Fitting a minibinder to a highly charged face of an acetyltransferase

The site on ribosomal protein S18-alanine N-acetyltransferase from Pygmaiobacter massiliensis posed a problem of mixed chemistry. Acidic side chains crowded around exposed tryptophan, valine and leucine residues, with basic ones nearby, so a binder had to cover greasy surface without stranding charges. All structures and outcomes here were computed, with each change's effect inferred from a modelled interface rather than measured.

Target sequence: MPQKDKQPEELTFTPLAPEHIPVLAVLDKTAPDPWSEAEITAELQKPQTRCTVAIQNGVPVAFACFWREEEVADLATVTVDAAVRGQGIGKALLQHCIAALAAEGTERVLLEVRCSNTPALTLYERLGFCSLATRKNLYTDPREDGLLMQLTLNSAQKIN

Starting binder, 88 residues: LIEEIKKIIVDYENNGGSKEKLREVRKEIKKLIKEKLKDADEETILKYMDEADELDKEYESAGIKSKVMSYYLFYLLQFLDKKGIKYR

Structure prediction before any mutation:
Amino acid sequence: MPQKDKQPEELTFTPLAPEHIPVLAVLDKTAPDPWSEAEITAELQKPQTRCTVAIQNGVPVAFACFWREEEVADLATVTVDAAVRGQGIGKALLQHCIAALAAEGTERVLLEVRCSNTPALTLYERLGFCSLATRKNLYTDPREDGLLMQLTLNSAQKIN
Amino acid sequence: LIEEIKKIIVDYENNGGSKEKLREVRKEIKKLIKEKLKDADEETILKYMDEADELDKEYESAGIKSKVMSYYLFYLLQFLDKKGIKYR
């Protein structure tokens, strides 16, 4: 009996809620710098944190957290479930988050990424991030250089 | 500014490096840069950048790796870019 795979009806985005956290912590275990359930839970309680969950077919499949301080937001983490990578979910999630940050008056989004993380680098470049600097040994376990990137938000993005 | 950053580095190293502590350090650094540099002229901002670069070199020569120093340089570079100031 073939299992009928429906096209995913839609990808939706919702603010982080407590019921998402166990699944997201499992998804994040394979990340280079994973967040535990406790660390994700702590972000839920912070007023400057902007965490968004991508839901596909009723299931959390990705999340991103930003730390916003007035006009500057840091992308603290973004993780997409390995099982659904390559479907543009990370790009869609970050575009949604960036639009929301722009609506709140954010002018710049900053991030750090391992120099070896080619999928993330490709994603960020497609979103318009540009490199500002390379920092020796920014990461540990394993030790690795990091790339510092910035997205400048303009009036058109804020309108969008 | 540099003396305040040195204190933050020492406090971070003494209290262990957790993601929560690093989040608070990054917030403090962004606030300090904004407060100290928002009305500074380009020459003054570049002097702060030079001082930061010298401290970073001092740490590298001593074999000291500081994540806090890296974020300080990052947020300074972002501030220079926002102001349209070319460095180096």

The binder met the target mainly through its second and fourth helices. Each mutant was made from, and compared with, the best sequence so far, called the working design. All changes were in the binder.

Changing lysine 31 to histidine, in helix 2, was predicted to be strongly beneficial. The lysine had no steady partner, and the histidine only grazed the target's Glu70, while binder Glu24 gained a hydrogen bond to target Gln48. These modest contacts did not explain so large a gain. His31 entered the working design.

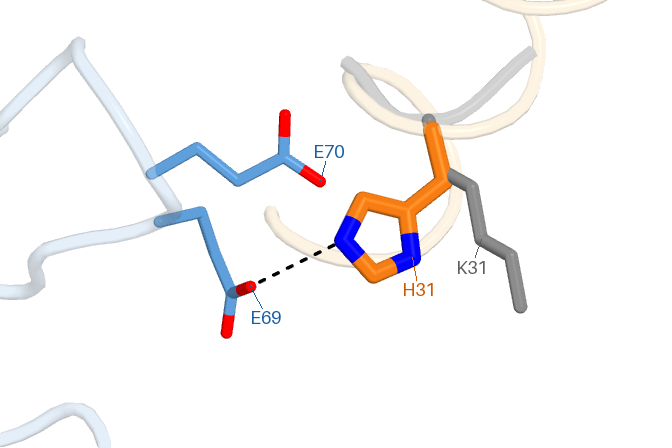
Lysine 31 to histidine beside target Glu69 and Glu70, with the old side chain gray, the new one orange and target residues blue. Only one of the repeated predictions is pictured each time, with dashes for its possible hydrogen bonds; the text counts only contacts that most of the models share.

Lysine 19 to arginine in helix 2, with glutamine 78 to phenylalanine in helix 4, was predicted to be strongly deleterious. Arg19 kept the lysine's salt bridges to target Asp33 and Glu39, and Phe78 added target Val72 to the glutamine's packing. However, hydrogen bonds from binder Glu24 and Tyr71 disappeared, hinting at a shifted fit. Neither change was kept.

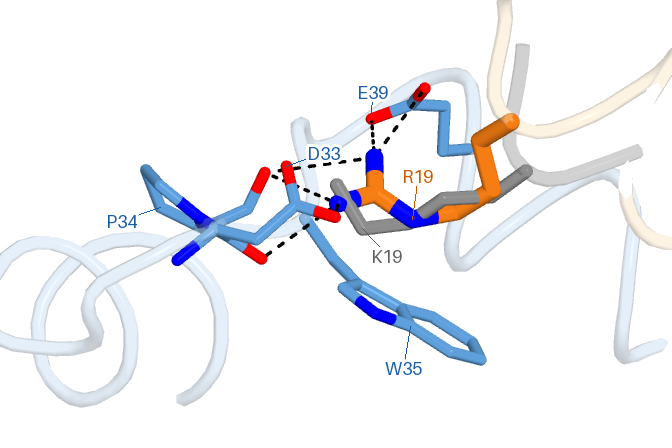
Lysine 19 to arginine, with target Asp33, Pro34, Trp35 and Glu39.

A strongly deleterious prediction followed for aspartate 56 to isoleucine, in helix 3. The aspartate had formed a salt bridge with target Arg135, which a hydrocarbon side chain cannot do. The mutant could not be placed reliably on the target, suggesting that this charge pair helped anchor the binder. Asp56 stayed.

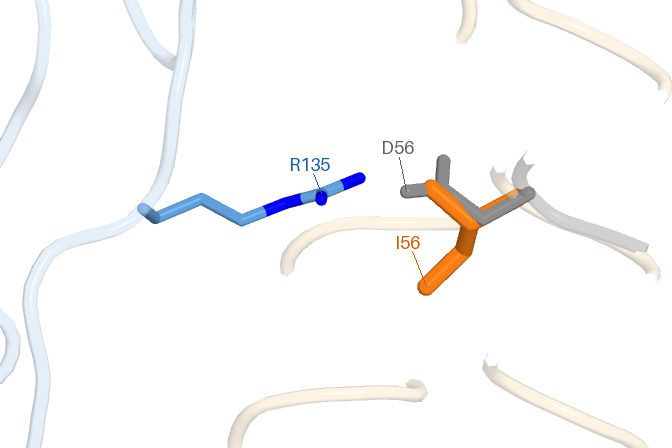
Aspartate 56 to isoleucine, overlaid on the earlier design's pose near target Arg135.

Glutamate 20 to serine plus lysine 34 to tyrosine, both in helix 2, was also predicted to be strongly deleterious. Glu20 had paired with target Lys46, and Lys34 with target Glu70 and Glu71. With both charges removed, no dependable binding position emerged, though which loss mattered more was unclear. The pair was dropped.

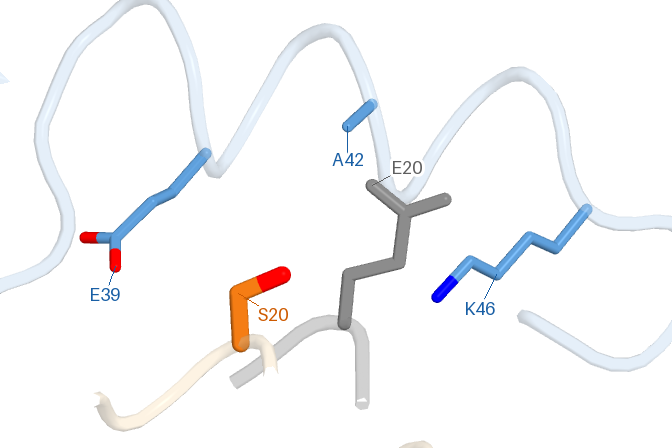
Glutamate 20 to serine, with target Glu39, Ala42 and Lys46.

Lysine 30 to tyrosine in helix 2, with glutamine 78 to phenylalanine, was predicted to be beneficial. Tyr30 gave up the lysine's salt bridge to target Asp74, but kept its packing against Glu69 and Val72 and hydrogen bonded to Glu70 and Glu71. Phe78 lay against the target's Glu71, Val72 and Arg108. The rings plausibly covered this patch better, although Phe78 had fared badly alongside Arg19 and could not be credited alone. Both were carried forward.

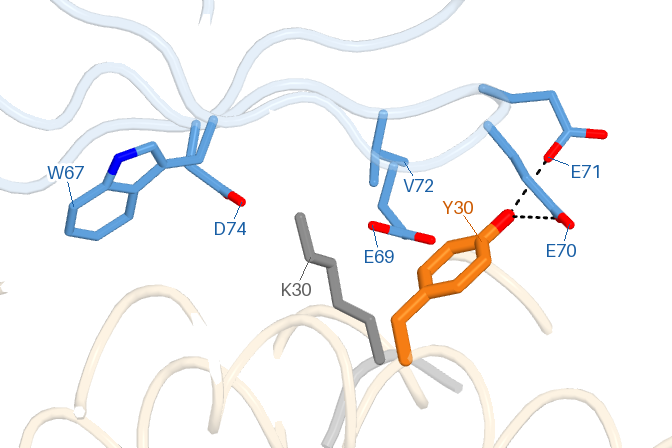
Lysine 30 to tyrosine, with target Trp67, Glu69, Glu70, Glu71, Val72 and Asp74.

The prediction was deleterious for glutamate 60 to lysine, in a loop, with tyrosine 71 to glutamine in helix 4. Glu60 had rested against target Lys136, whereas Lys60 brought a positive charge near Arg135. Gln71 hardly reached target Asp74, against which the tyrosine had packed. Repulsion or lost packing could have been responsible, and both changes were discarded.

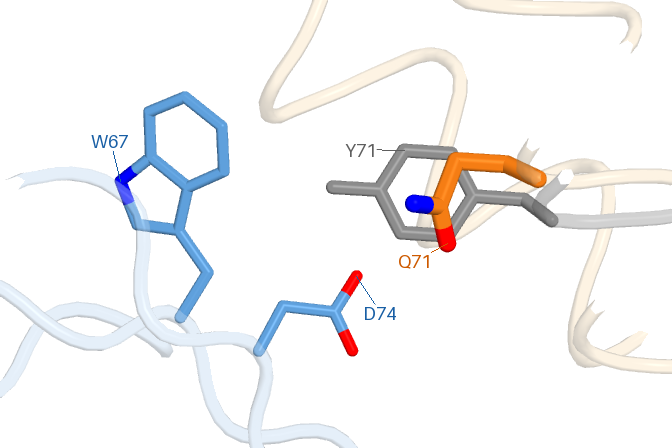
Tyrosine 71 to glutamine, with target Trp67 and Asp74.

Pairing glutamate 60 to lysine with leucine 73 to isoleucine, in helix 4, was likewise predicted to be deleterious. Ile73 packed against target Arg135, which the leucine had only brushed, and Lys60 hydrogen bonded to the backbone of target Lys136. Yet the lysine again sat near Arg135, perhaps offsetting these gains. The working design stood.

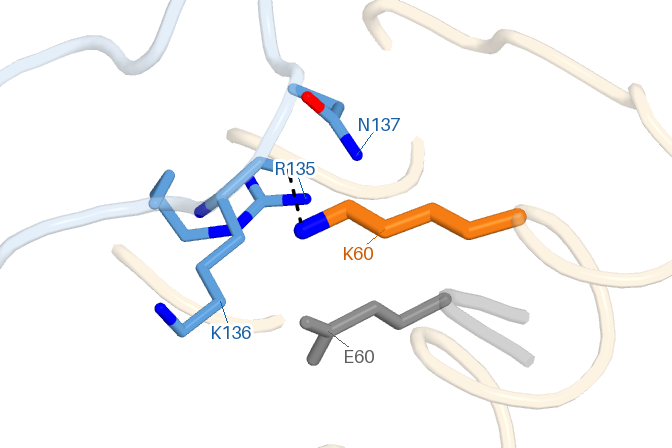
Glutamate 60 to lysine, with target Arg135, Lys136 and Asn137.

Arginine 23 to lysine with tyrosine 30 to histidine, both in helix 2, was predicted to be strongly deleterious. Arg23 had stretched across the target's Glu43, Lys46, Gln48 and Trp67. Lysine preserved the salt bridge to Glu43 but packed less widely, while His30 lost the tyrosine's hydrogen bonds. Retaining the charge was not enough to rescue this pair, which was set aside.

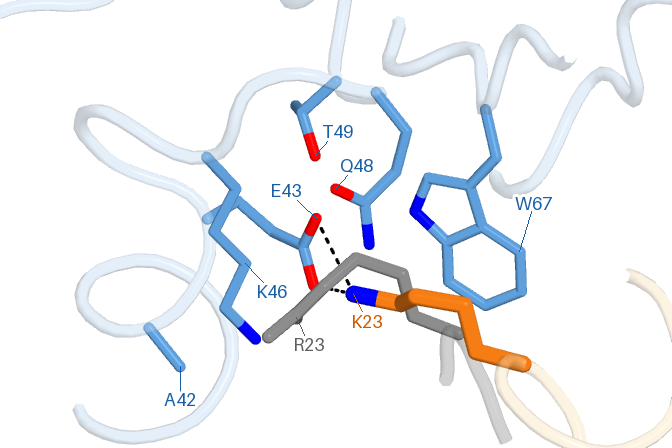
Arginine 23 to lysine, with target Glu43, Lys46, Gln48 and Trp67.

For arginine 23 to phenylalanine with glutamate 60 to lysine, the predicted effect was deleterious. Phe23 still packed against target Lys46, Gln48 and Trp67 but offered Glu43 no partner. Lys60 lay against target Lys136, as the glutamate had, now bringing a positive charge to a basic loop. Either could have hurt, and neither was retained.

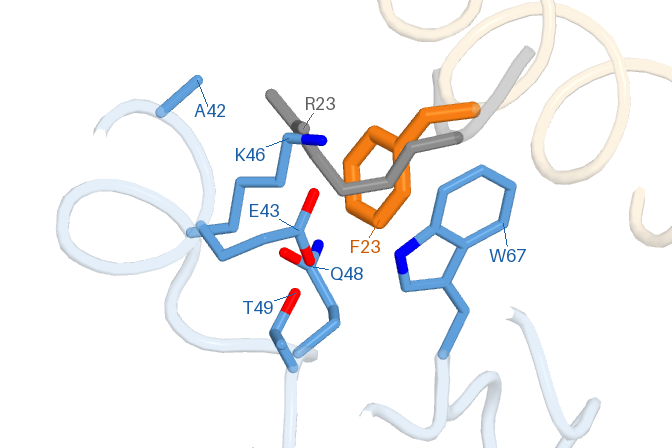
Arginine 23 to phenylalanine, with target Glu43, Lys46, Gln48 and Trp67.

Lysine 27 to methionine in helix 2, with phenylalanine 78 to leucine, was predicted to be deleterious. Met27 packed against target Glu69 as before, but without a complementary charge. Leu78 kept contact with target Arg108 while losing Glu71 and Val72, suggesting it was too small to span the patch. Lys27 and Phe78 remained.

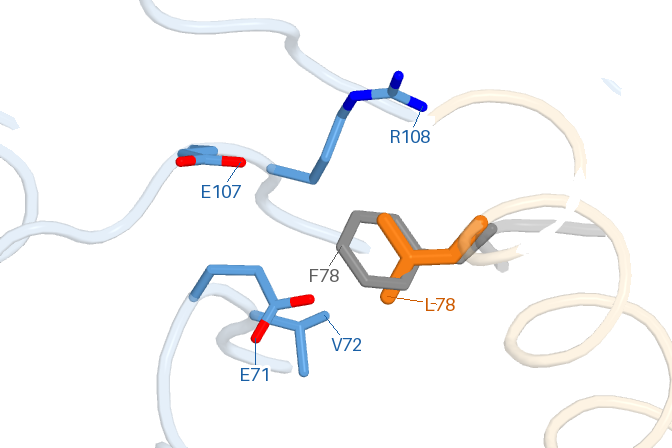
Phenylalanine 78 to leucine, with target Glu71, Val72, Glu107 and Arg108.

Arginine 23 to asparagine with histidine 31 to tyrosine came out as neutral in the prediction. Asn23 replaced the salt bridge with hydrogen bonds to target Glu43, Gln48 and Thr49, and still packed against Trp67. Tyr31 maintained the hydrogen bond that His31 by then made to target Glu69. A neutral polar network could apparently substitute for arginine, at least in this pairing, but the working design was unchanged.

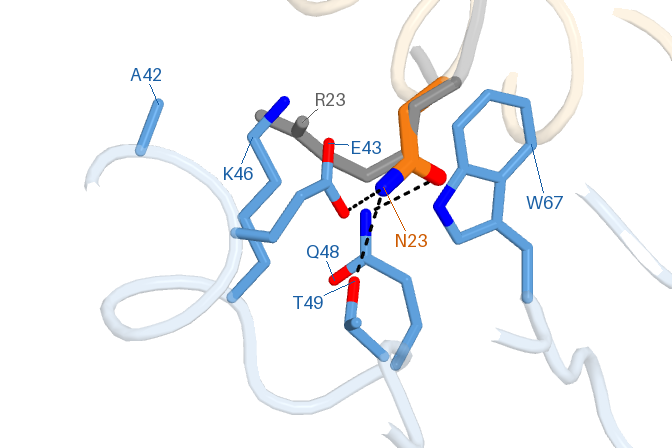
Arginine 23 to asparagine, with target Glu43, Lys46, Gln48, Thr49 and Trp67.

Leucine 22 to phenylalanine, in helix 2, with arginine 23 to alanine was predicted to be deleterious. Phe22 packed against target Trp67 just as leucine had, while Ala23 retained only that tryptophan among the arginine's partners. The larger ring seemingly could not compensate for the lost reach, and the mutant was abandoned.

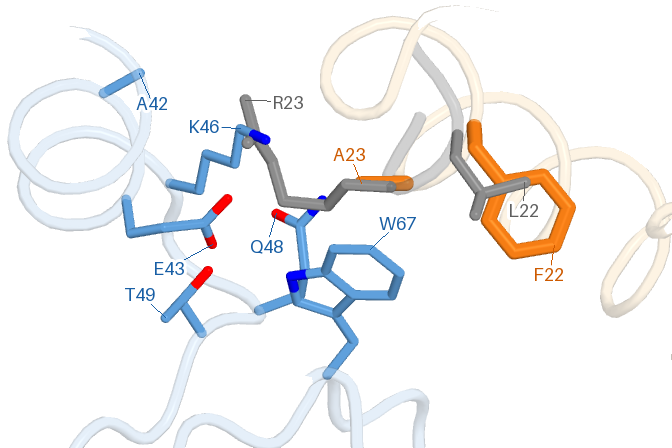
Arginine 23 to alanine and leucine 22 to phenylalanine, with target Glu43, Lys46, Gln48 and Trp67.

A beneficial prediction came for serine 61 to glycine, in a loop, with tyrosine 71 to arginine. Where Tyr71 had simply packed against target Asp74, Arg71 formed salt bridges with Asp74 and Glu112 and lay against Leu110. A long, positive side chain suited these acids and their greasy neighbor. Gly61 skimmed target Lys136 and Asn137, where serine had no steady contact, and may have contributed through backbone flexibility. Both joined the working design.

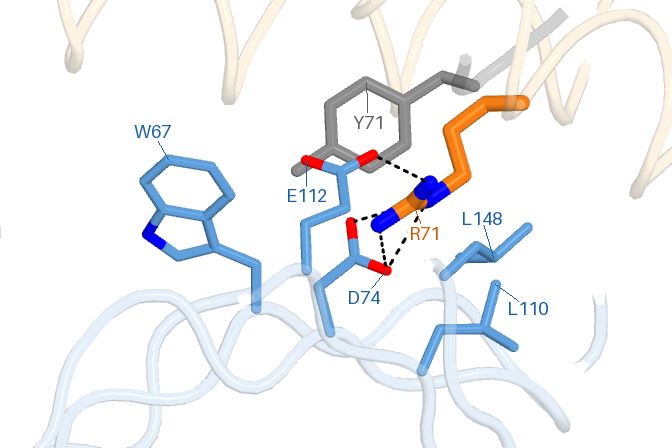
Tyrosine 71 to arginine, with target Trp67, Asp74, Leu110, Glu112 and Leu148.

Serine 66 to methionine, in helix 4, was predicted to be neutral. It exchanged a hydrogen bond to target Arg135 for packing against the same residue, while binder Ser70 switched its hydrogen bond from Glu112 to Arg135. The trade appeared even, and Ser66 stayed.

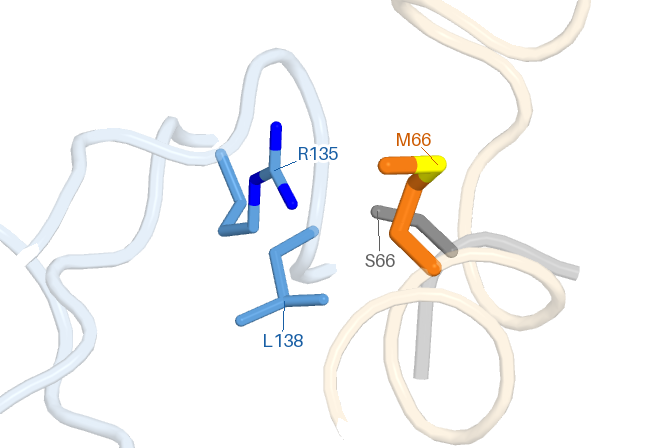
Serine 66 to methionine, with target Arg135 and Leu138.

Glutamate 20 to tyrosine with histidine 31 to lysine was predicted to be strongly deleterious. Glu20 had by then only grazed target Ala42, and Tyr20 found no steady partner. Lys31 lost the histidine's hydrogen bond and packing with target Glu69. That agreed with the earlier benefit of His31, though Tyr20 may have shared the blame. Neither was adopted.

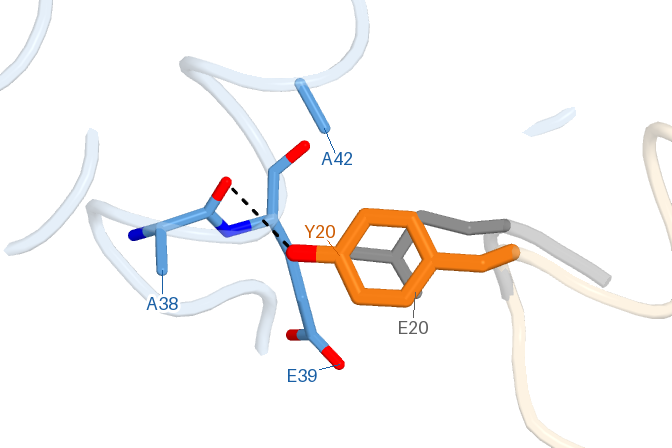
Glutamate 20 to tyrosine, with target Ala38, Glu39 and Ala42.

Combining glutamate 20 to asparagine with arginine 23 to valine also gave a strongly deleterious prediction. Asn20 made only glancing contacts, while Val23 kept much of the arginine's packing but lost target Glu43. Binder Arg26 also lost its salt bridge to target Glu112. Weaker polar pairing was a plausible cause, and both changes were rejected.

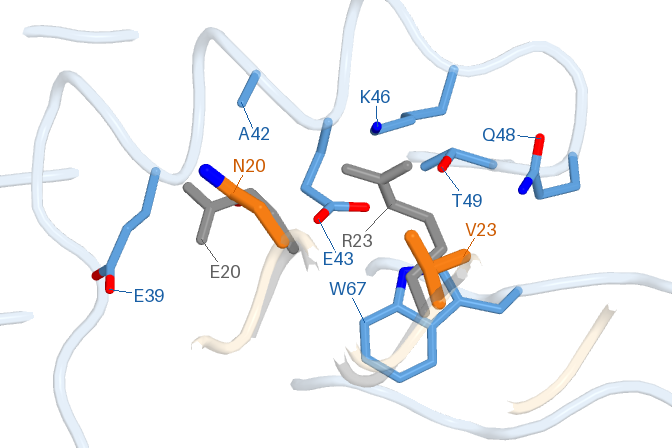
Arginine 23 to valine and glutamate 20 to asparagine, with target Glu39, Glu43, Lys46, Gln48 and Trp67.

Arginine 23 to tyrosine with lysine 82 to tyrosine, in helix 4, was predicted to be strongly deleterious. Tyr23 packed against target Lys46 and Trp67 but left Glu43 and Gln48. Tyr82 merely brushed target Glu107, the lysine's salt bridge partner. The rings apparently could not replace these charge pairs, and were not kept.

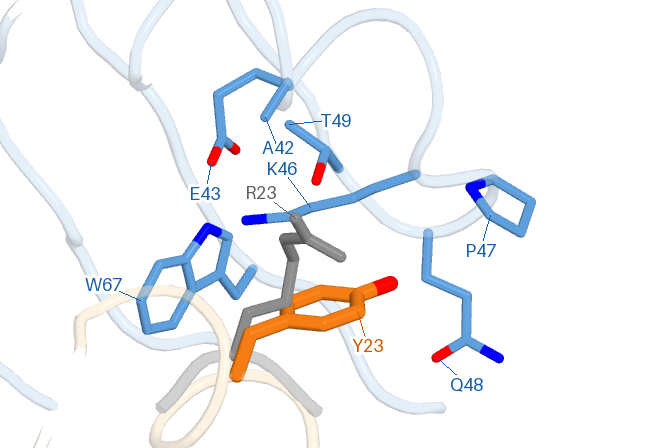
Arginine 23 to tyrosine, with target Glu43, Lys46, Gln48 and Trp67.

The best design overall carried Tyr30, His31, Gly61, Arg71 and Phe78. It was predicted to be a large improvement on the start, with a confidently modelled interface.

Final binder: LIEEIKKIIVDYENNGGSKEKLREVRKEIYHLIKEKLKDADEETILKYMDEADELDKEYEGAGIKSKVMSRYLFYLLFFLDKKGIKYR

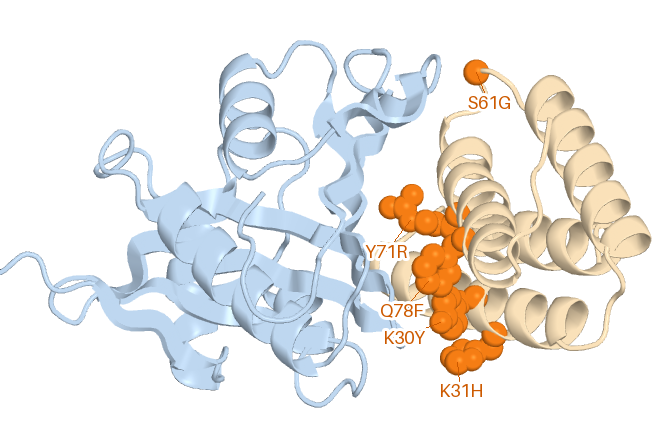
The final complex, with the target pale blue, the binder pale orange and side chains that differ from the start as orange spheres.

The predictions favored positive binder side chains facing the target's acids: Lys19 at Asp33 and Glu39, Arg26 and Arg71 at Asp74 and Glu112, Lys34 at Glu70, and Lys82 at Glu107. They favored rings at binder positions 30, 31 and 78 around the target's Glu69 to Val72 stretch, with hydrogen bonding groups on the first two, while binder Phe74 covered target Leu110 and Leu132. Binder position 23 did best with arginine or asparagine, which combined packing with polar contact to target Glu43, and position 66 tolerated serine or methionine.

They argued against removing the binder's acid at 56 opposite target Arg135, placing lysine at 60 beside that basic loop, putting a hydrophobic residue at 23, or shrinking the side chains at 30 and 78. Apart from His31, Asp56 and the tolerance at 66, these preferences rested on paired changes or modelled contacts alone, and were correspondingly less certain.